# Shaping a helical minibinder against a halobacterial isopropylmalate dehydratase subunit

The starting design is an 89-residue minibinder that lays its second and third helices against the small subunit of 3-isopropylmalate dehydratase from Halobacteria.

Target: MAFEGTAHTFGDDVNTDYITPSDYFGLPYEEIATHLFEPIDPDFSARFEPGDVVVAGENFGSGSSRETAPKALAVAGVSVVVAESFARLFYRNGIAIGLPVVTCPGVTDAVSQGDTVSVDLGGQTLTNLTTGETLSTEPMPAEIRSIFDAGGLLAHYEQHPDGLTLD

Starting binder: SRAERLRRILRRPLRRNREHARTPQEAQNVFLDGLEDFQEFIREIREEGEDGDDDEEVEEEIEEAREEFREFLREFWEQFGEVVERERQ

Modelled complex:
Amino acid sequence: MAFEGTAHTFGDDVNTDYITPSDYFGLPYEEIATHLFEPIDPDFSARFEPGDVVVAGENFGSGSSRETAPKALAVAGVSVVVAESFARLFYRNGIAIGLPVVTCPGVTDAVSQGDTVSVDLGGQTLTNLTTGETLSTEPMPAEIRSIFDAGGLLAHYEQHPDGLTLD
Amino acid sequence: SRAERLRRILRRPLRRNREHARTPQEAQNVFLDGLEDFQEFIREIREEGEDGDDDEEVEEEIEEAREEFREFLREFWEQFGEVVERERQ
């Protein structure tokens, strides 16, 4: 499973209030998704295209335990979030709702805003197609990749009640 | 053995899920806990292997842990289906 898109880069400690501003809580996710990152990147929605990649530093998604931020990122069409590290609850909520979240040490040094990157979950690599640099991502069990394809654990169960495929 | 330790770690959330989970969201936390434990276990195997263990021994331990995680997933999936179907009633 591989994703290729334009990287939109952020720094360390991007909390959920920066991802999904609280001014929009309670609105439909399609509307929240048009305001992503407004406090720290007001032009994000204008340049973002579905399939693009979010790249971040340490502790991405800190603050709230709500599913709002990972859900809004998924609804906007973020194909994968790659970070130096994630806040624990953000990581868990991303997995749960089918947003691919990938830890990649060194990614903030290797990827600049606007670079084209390819993230290969099966090969456990990030390739910066703009520079030619390749990094190793932390492994993702094969069983989780199918959950991302389905859009979450419940969605996977509804499609494949017999169980997870180990291939 | 290391694989037996992982099996014990993974069995506790499965038992709690069977006894206590009422909603798919509660059961989902069992999956997330098991995944977290598995990923931590793999990380430990790799860290210890850097101290001079050969690559074949490390890969064998990782494959044994993957087998335990697959067994966890099969049992979890059965339980998850029961919770989902119960809520639909």
């Amino acid at each position: 499973m591989a994703f290729e898109g334009t990287a939109h880069t952020f720094g360390d400690d991007v909390n959920t209030d920066y991802i999904t501003p609280s001014d929009y809580f309670g609105l439909p996710y399609e509307e929240i998704a048009t305001h992503l990152f407004e406090p720290i990147d007001p032009d994000f929605s204008a340049r973002f295209e579905p399939g693009d990649v979010v790249v971040a530093g340490e502790n991405f998604g800190s603050g709230s335990s709500r599913e709002t931020a990972p859900k809004a990122l998924a609804v906007a069409g973020v194909s994968v979030v790659v970070a130096e590290s994630f806040a624990r609850l953000f990581y868990r909520n991303g997995i749960a709702i089918g947003l691919p979240v990938v830890t990649c040490p060194g990614v903030t040094d290797a990827v600049s805003q606007g670079d084209t990157v390819s993230v290969d979950l099966g090969g456990q690599t990030l390739t910066n197609l703009t520079t030619g640099e390749t990094l190793s991502t932390e492994p993702m069990p094969a069983e989780i990749r199918s959950i991302f394809d389905a859009g979450g654990l419940l969605a996977h169960y509804e499609q494949h009640p017999d169980g997870l495929t180990l291939d | 053995s290391r694989a037996e330790r992982l099996r014990r770690i993974l069995r506790r959330p499965l038992r709690r899920n069977r006894e206590h989970a009422r909603t798919p969201q509660e059961a989902q936390n069992v999956f997330l806990d098991g995944l977290e434990d598995f990923q931590e276990f793999i990380r430990e195997i790799r860290e210890e292997g850097e101290d001079g263990d050969d690559d074949e021994e490390v890969e064998e331990e990782i494959e044994e842990a993957r087998e335990e995680f697959r067994e966890f997933l099969r049992e979890f999936w059965e339980q998850f289906g029961e919770v989902v179907e119960r809520e639909r009633q």

Helix 2 rests F31, L32 and L35 on a hydrophobic patch formed by the target's I95, P141, I144, I147 and L153, while its D33 and E36 pair with target arginines. Helix 3 covers the target's L153, L154 and Y157, mainly through W77, F80 and V84.

All structures and effects here are computed by comparing predicted interfaces, and none is measured. Each step edits the reference, meaning the best binder so far.

## Helix 2 and the neighboring face of helix 3

Step 1 combines N29W, R66L and E85D, and the variant is predicted to bind far less tightly than the starting reference. Beforehand, N29 grazes the target's R92, R66 has no stable partner, and E85 hydrogen-bonds to the target's Y157. The variant cannot be placed reliably, so the contacts do not identify a culprit.

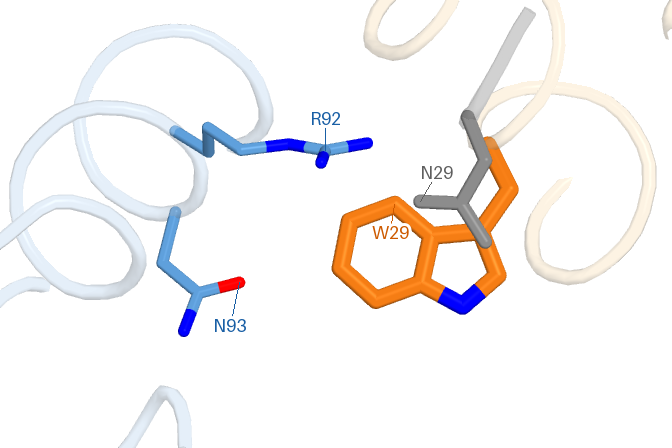
N29W beside the target's R92 and N93, with the old side chain in gray, the new one in orange and target residues in blue. Each close-up shows one of several predicted models, with close polar atoms joined by dashes; the text follows the consensus of the predictions, so the two can differ.

For N29R in step 2, predicted affinity declines. Both side chains only brush the target's R92, so the contacts explain little, though a positive charge beside an arginine may be unwelcome.

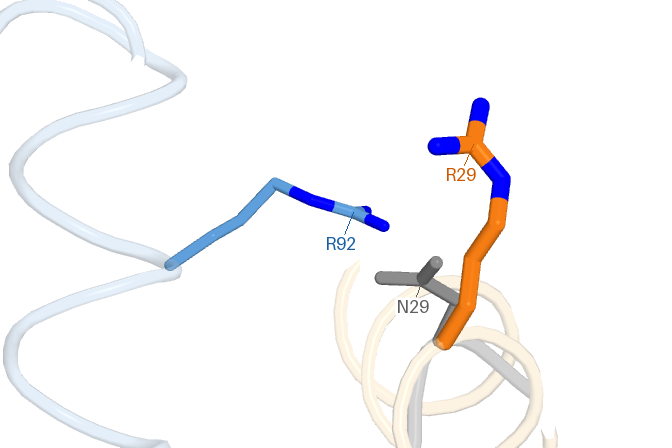
N29R beside the target's R92.

If the binder takes on L35F in step 3, its engagement is expected to improve, and this becomes the reference. Leucine reaches the target's P141 and I144; phenylalanine keeps those and adds Y91, I95 and M140. The ring probably fills the hydrophobic patch more completely. Elsewhere, the binder's R43 gains a salt bridge to the target's E138, while F76 and F80 lose the target's L153.

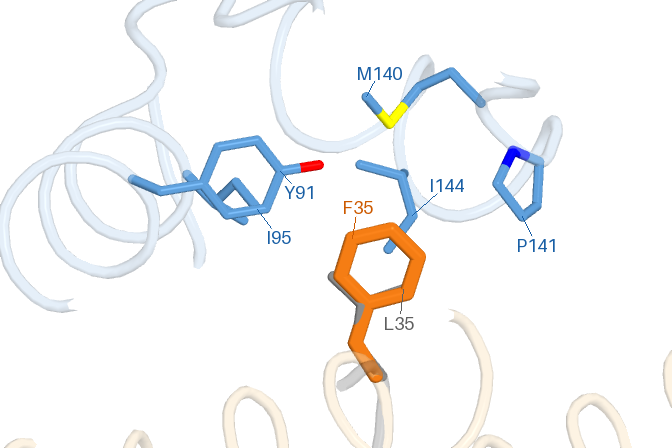
L35F among the target's Y91, I95, M140, P141 and I144.

Step 4 pairs F69W with L73F on helix 3 and brings a predicted affinity gain, so both edits carry forward. F69 only skims the target's I144, whereas tryptophan lies against P141, E143 and I144 and hydrogen-bonds to E143, something phenylalanine cannot do. Position 73 contacts the target's E143 either way. The tryptophan shows the more visible change, but this step cannot divide the credit.

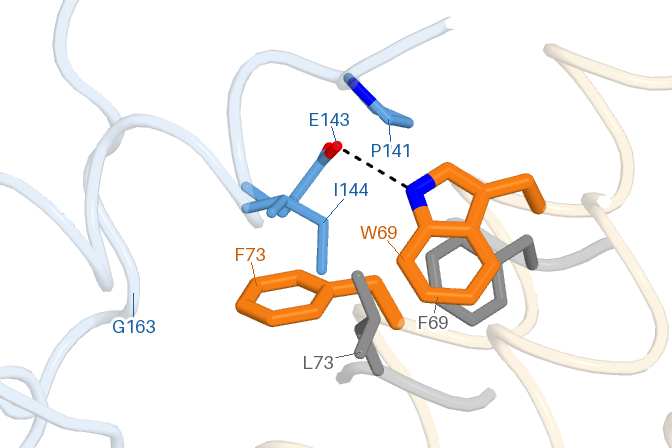
F69W and L73F near the target's P141, E143, I144 and G163.

In step 5, the binder bearing D33Y, F35W and F80L falls far below the reference in predicted binding. The edits replace an aspartate paired with the target's R88 and R92, the ring on the central patch, and the ring covering the target's L153, L154 and Y157. No reliable bound structure emerges, and any of the three could be responsible.

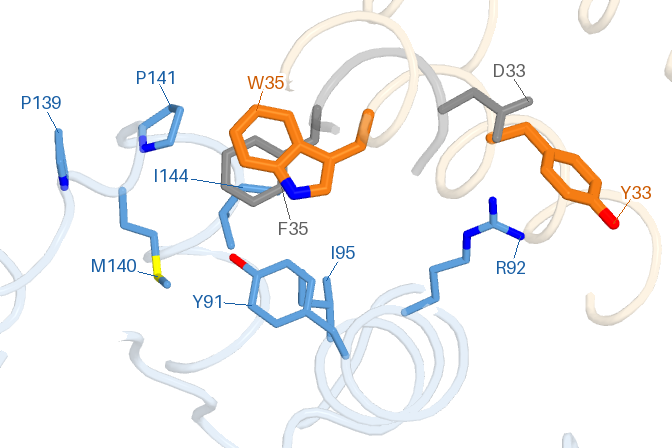
F35W and D33Y near the target's Y91, R92, I95, P139, M140, P141 and I144.

## Around the target's Y157 and its arginine pair

Step 6 introduces P13L, D37E and W77R, and modelled binding is judged better, so all three join the reference. Positions 13 and 37 have no lasting target contact before or after. W77 lies against the target's L153, H156, Y157 and G163 and hydrogen-bonds to the P161 backbone. Arginine instead runs along H156, Y157 and H160 and bonds to the H160 backbone. A long chain with a polar tip plausibly suits this edge, although replacing proline could also steady helix 1.

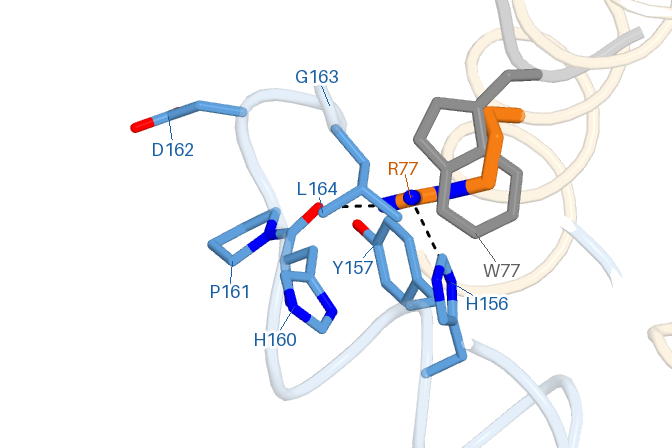
W77R beside the target's H156, Y157 and the loop from H160 to L164.

The E85Y variant in step 7 is predicted to bind about as tightly as the reference, and it is not kept. The hydrogen bond to the target's Y157 disappears, and tyrosine finds no replacement. That bond appears dispensable.

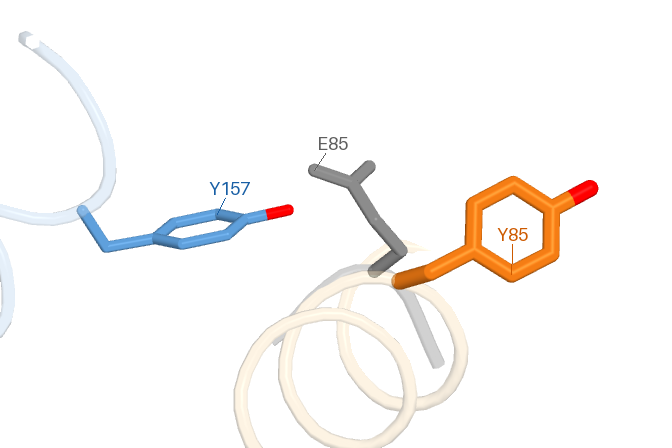
E85Y near the target's Y157.

With E36K and R66A in step 8, predicted affinity declines steeply. E36 forms salt bridges with the target's R88 and R92, while lysine makes no lasting contact. Position 66 has no stable partner in either form. Reversing the charge opposite the arginines is the likelier cause, though it is not tested alone.

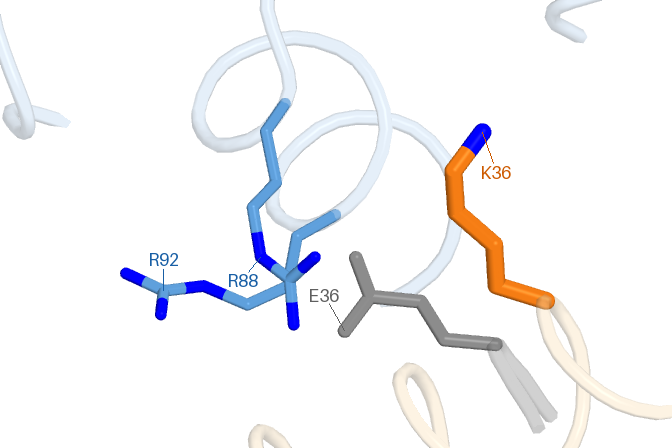
E36K opposite the target's R88 and R92.

If the binder takes on F76Q and F80V in step 9, its engagement is expected to be badly impaired. Glutamine trades contact with the target's L153 for a hydrogen bond to Y157. Valine keeps Y157 but no longer reaches L153 or L154. Helix 2 suffers too, as F35 loses the target's Y91 and M140. A new polar bond seems poor compensation for uncovering the leucines.

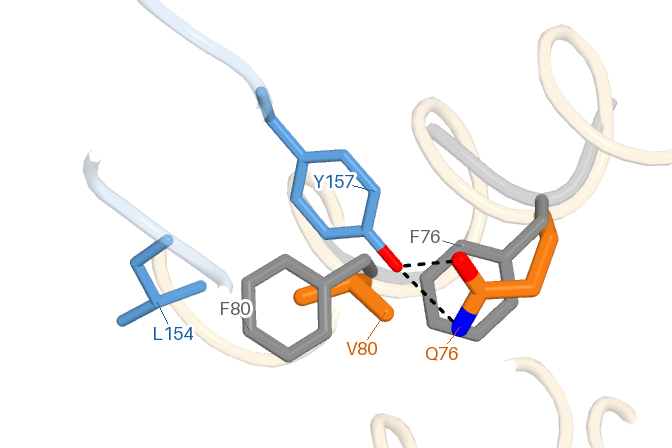
F80V and F76Q near the target's L154 and Y157, with the old binder laid onto the new pose.

## The hydrophobic patch and its borders

Step 10, R70K on helix 3, registers as roughly neutral for predicted affinity and is not adopted. Although R70 pairs with the target's E143 in the starting design, it only grazes that residue in the current reference. Lysine keeps both the charge and the marginal contact.

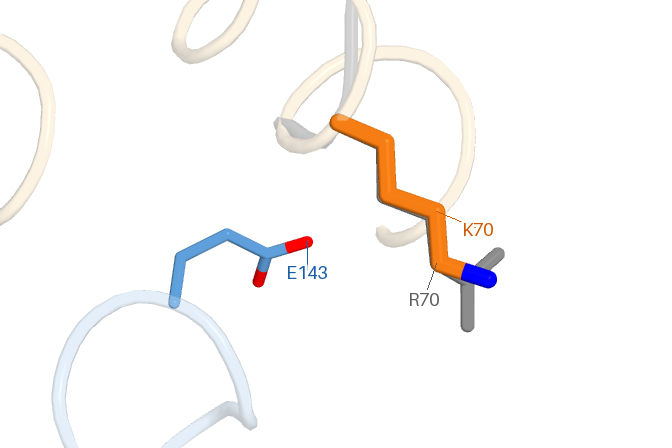
R70K near the target's E143.

The binder bearing L32V, D33E and F35Y in step 11 underperforms the reference by a wide margin in predicted binding. Valine keeps the target's R92 but loses I95, glutamate gives up the salt bridges to the target's R88 and R92, and tyrosine loses M140. The edits look conservative, yet each sheds something, which suggests that length and shape matter along this face.

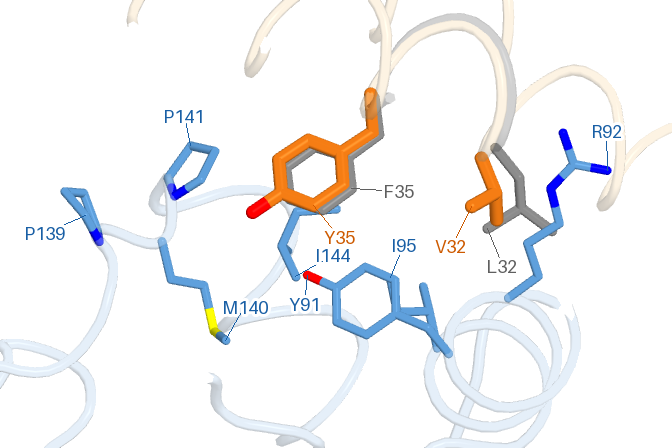
F35Y and L32V near the target's Y91, R92, I95, P139, M140, P141 and I144.

Step 12 makes V84A, and its modelled binding is judged worse. Valine sits against the target's L154 and Y157, while alanine scarcely reaches Y157. The binder's E85 and R88 also lose their bonds to the target's Y157 and E158, so valine may help seat this end of helix 3.

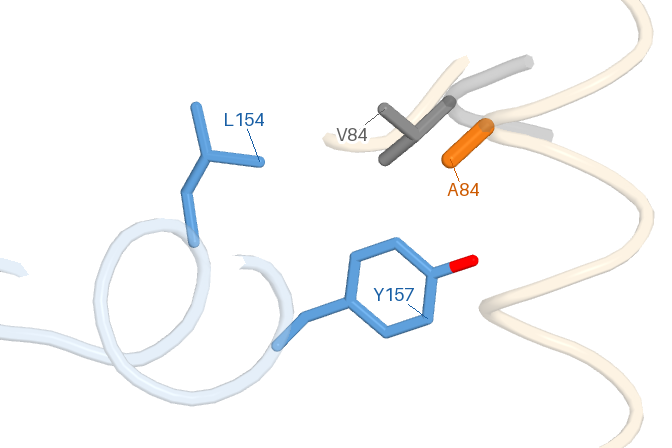
V84A beside the target's L154 and Y157.

The F31Y variant in step 13 is predicted to bind far less tightly. F31 nestles against the target's I144, I147 and L153, and with tyrosine there is no trustworthy placement. Only a hydroxyl is added, so the likely problem is a polar group crowded among hydrophobic side chains.

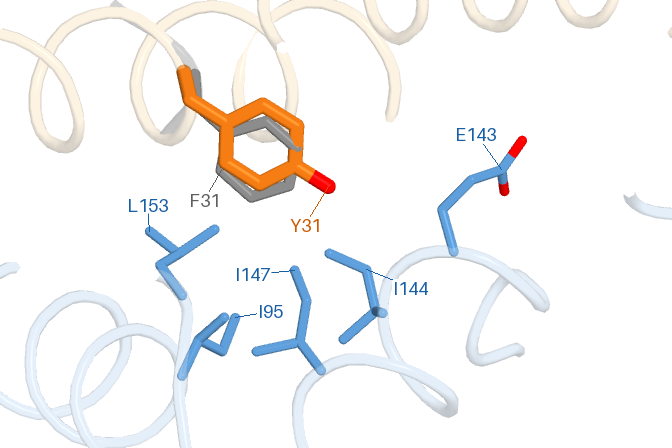
F31Y among the target's I95, E143, I144, I147 and L153.

For F35W with R77E in step 14, predicted affinity drops. Tryptophan adds a hydrogen bond to the target's Y91 but loses I95 and M140. Glutamate leaves the target's Y157 and H160, touching G163 and bonding to H156 and the L164 backbone. The new hydrogen bonds apparently do not repay the lost contacts, though neither edit is isolated.

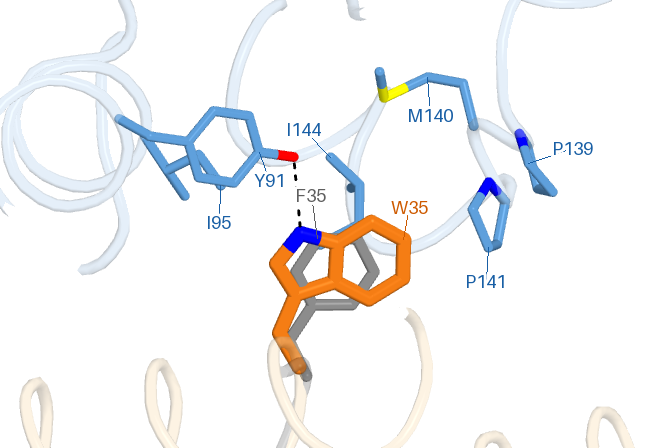
F35W near the target's Y91, I95, P139, M140, P141 and I144.

## Helix 3 and the polar contacts

If the binder takes on N29H, F73M and R88F in step 15, its engagement is expected to weaken sharply. Histidine preserves the backbone hydrogen bond that position 29 now makes with the target's R92. Methionine keeps the target's E143 but swaps H156 for L164. Replacing the binder's R88 removes its salt bridge to the target's E158. Nearby, W69 loses the target's P141, so the damage could have several sources.

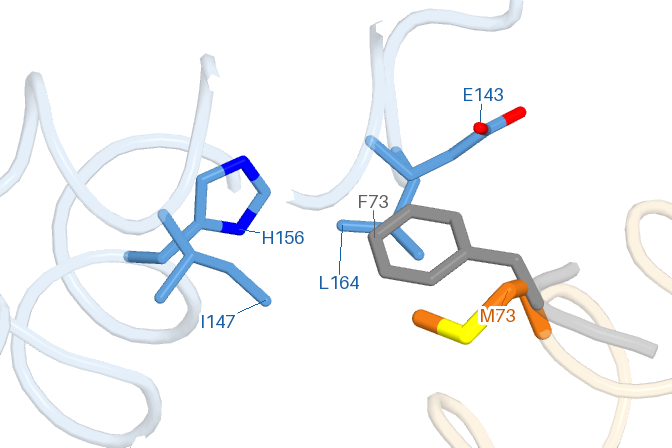
F73M near the target's E143, I147, H156 and L164.

Step 16 restores the starting leucine with F73L and brings a predicted affinity loss. Leucine keeps the target's E143 but shifts from H156 toward L164 and T165, and W69 loses its packing against P141, E143 and I144. This single edit shows that F73 contributes in the model, perhaps by bracing the tryptophan. That would also fit the methionine variant.

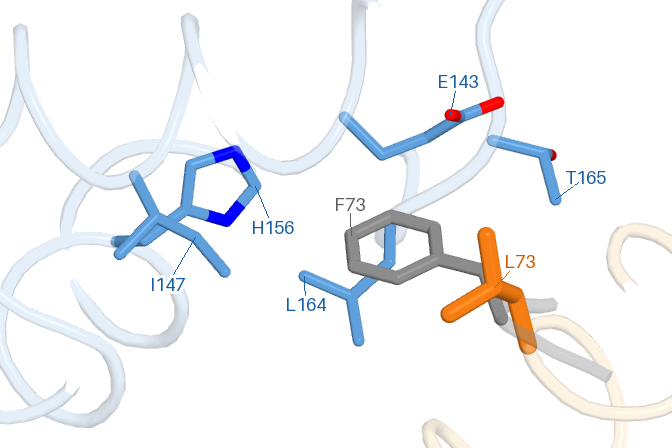
F73L near the target's E143, I147, H156, L164 and T165.

In step 17, the binder bearing E36Q, G81L and E85M trails the reference badly in predicted binding. Glutamine retains a hydrogen bond to the target's R88 but forms no salt bridges. Leucine adds packing against the target's Y157, while methionine drops the hydrogen bond to it. Since losing that bond is tolerated in step 7, suspicion falls on the missing charge at 36 or the added bulk at 81.

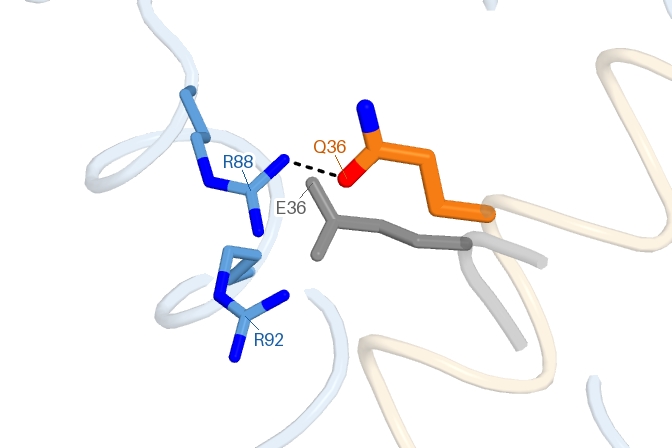
E36Q opposite the target's R88 and R92.

## What the target wants

The best design is the reference from step 6, carrying P13L, L35F, D37E, F69W, L73F and W77R. It is predicted to bind far better than the start, with a confidently modelled interface.

Final binder: SRAERLRRILRRLLRRNREHARTPQEAQNVFLDGFEEFQEFIREIREEGEDGDDDEEVEEEIEEAREEWREFFREFREQFGEVVERERQ

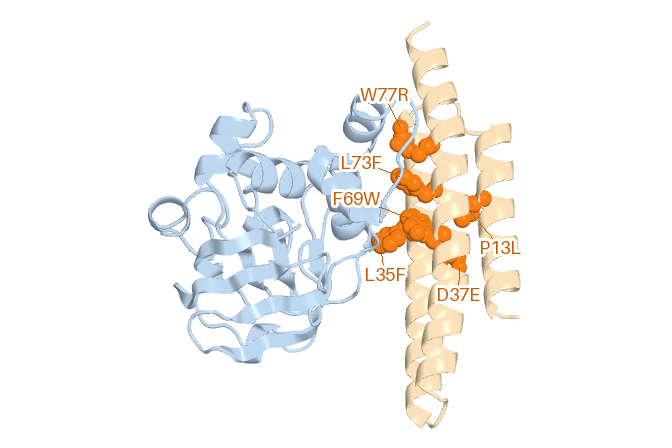
The whole final complex, with the target in pale blue, the binder in pale orange and side chains that differ from the start as orange spheres.

On helix 2, the predictions favor phenylalanine at 31 and 35, with L32 alongside, to cover the target's hydrophobic patch. They also favor D33 and E36 facing the target's R88 and R92, although that evidence comes from combined edits.

On helix 3, they favor W69 and F73 together over the target's E143, and hydrophobic F76, F80 and V84 over its L153, L154 and Y157. Arginine at 77 fits the edge near the target's H160, though its own contribution is not isolated. Binder positions 70 and 85 tolerate the substitutions tested singly.

The clearest things to avoid are a hydroxyl on the ring at 31, arginine at 29, leucine at 73 and alanine at 84. Every variant that removes the charge from 36, shrinks 80, or puts tyrosine or tryptophan at 35 also loses predicted affinity, always alongside other edits.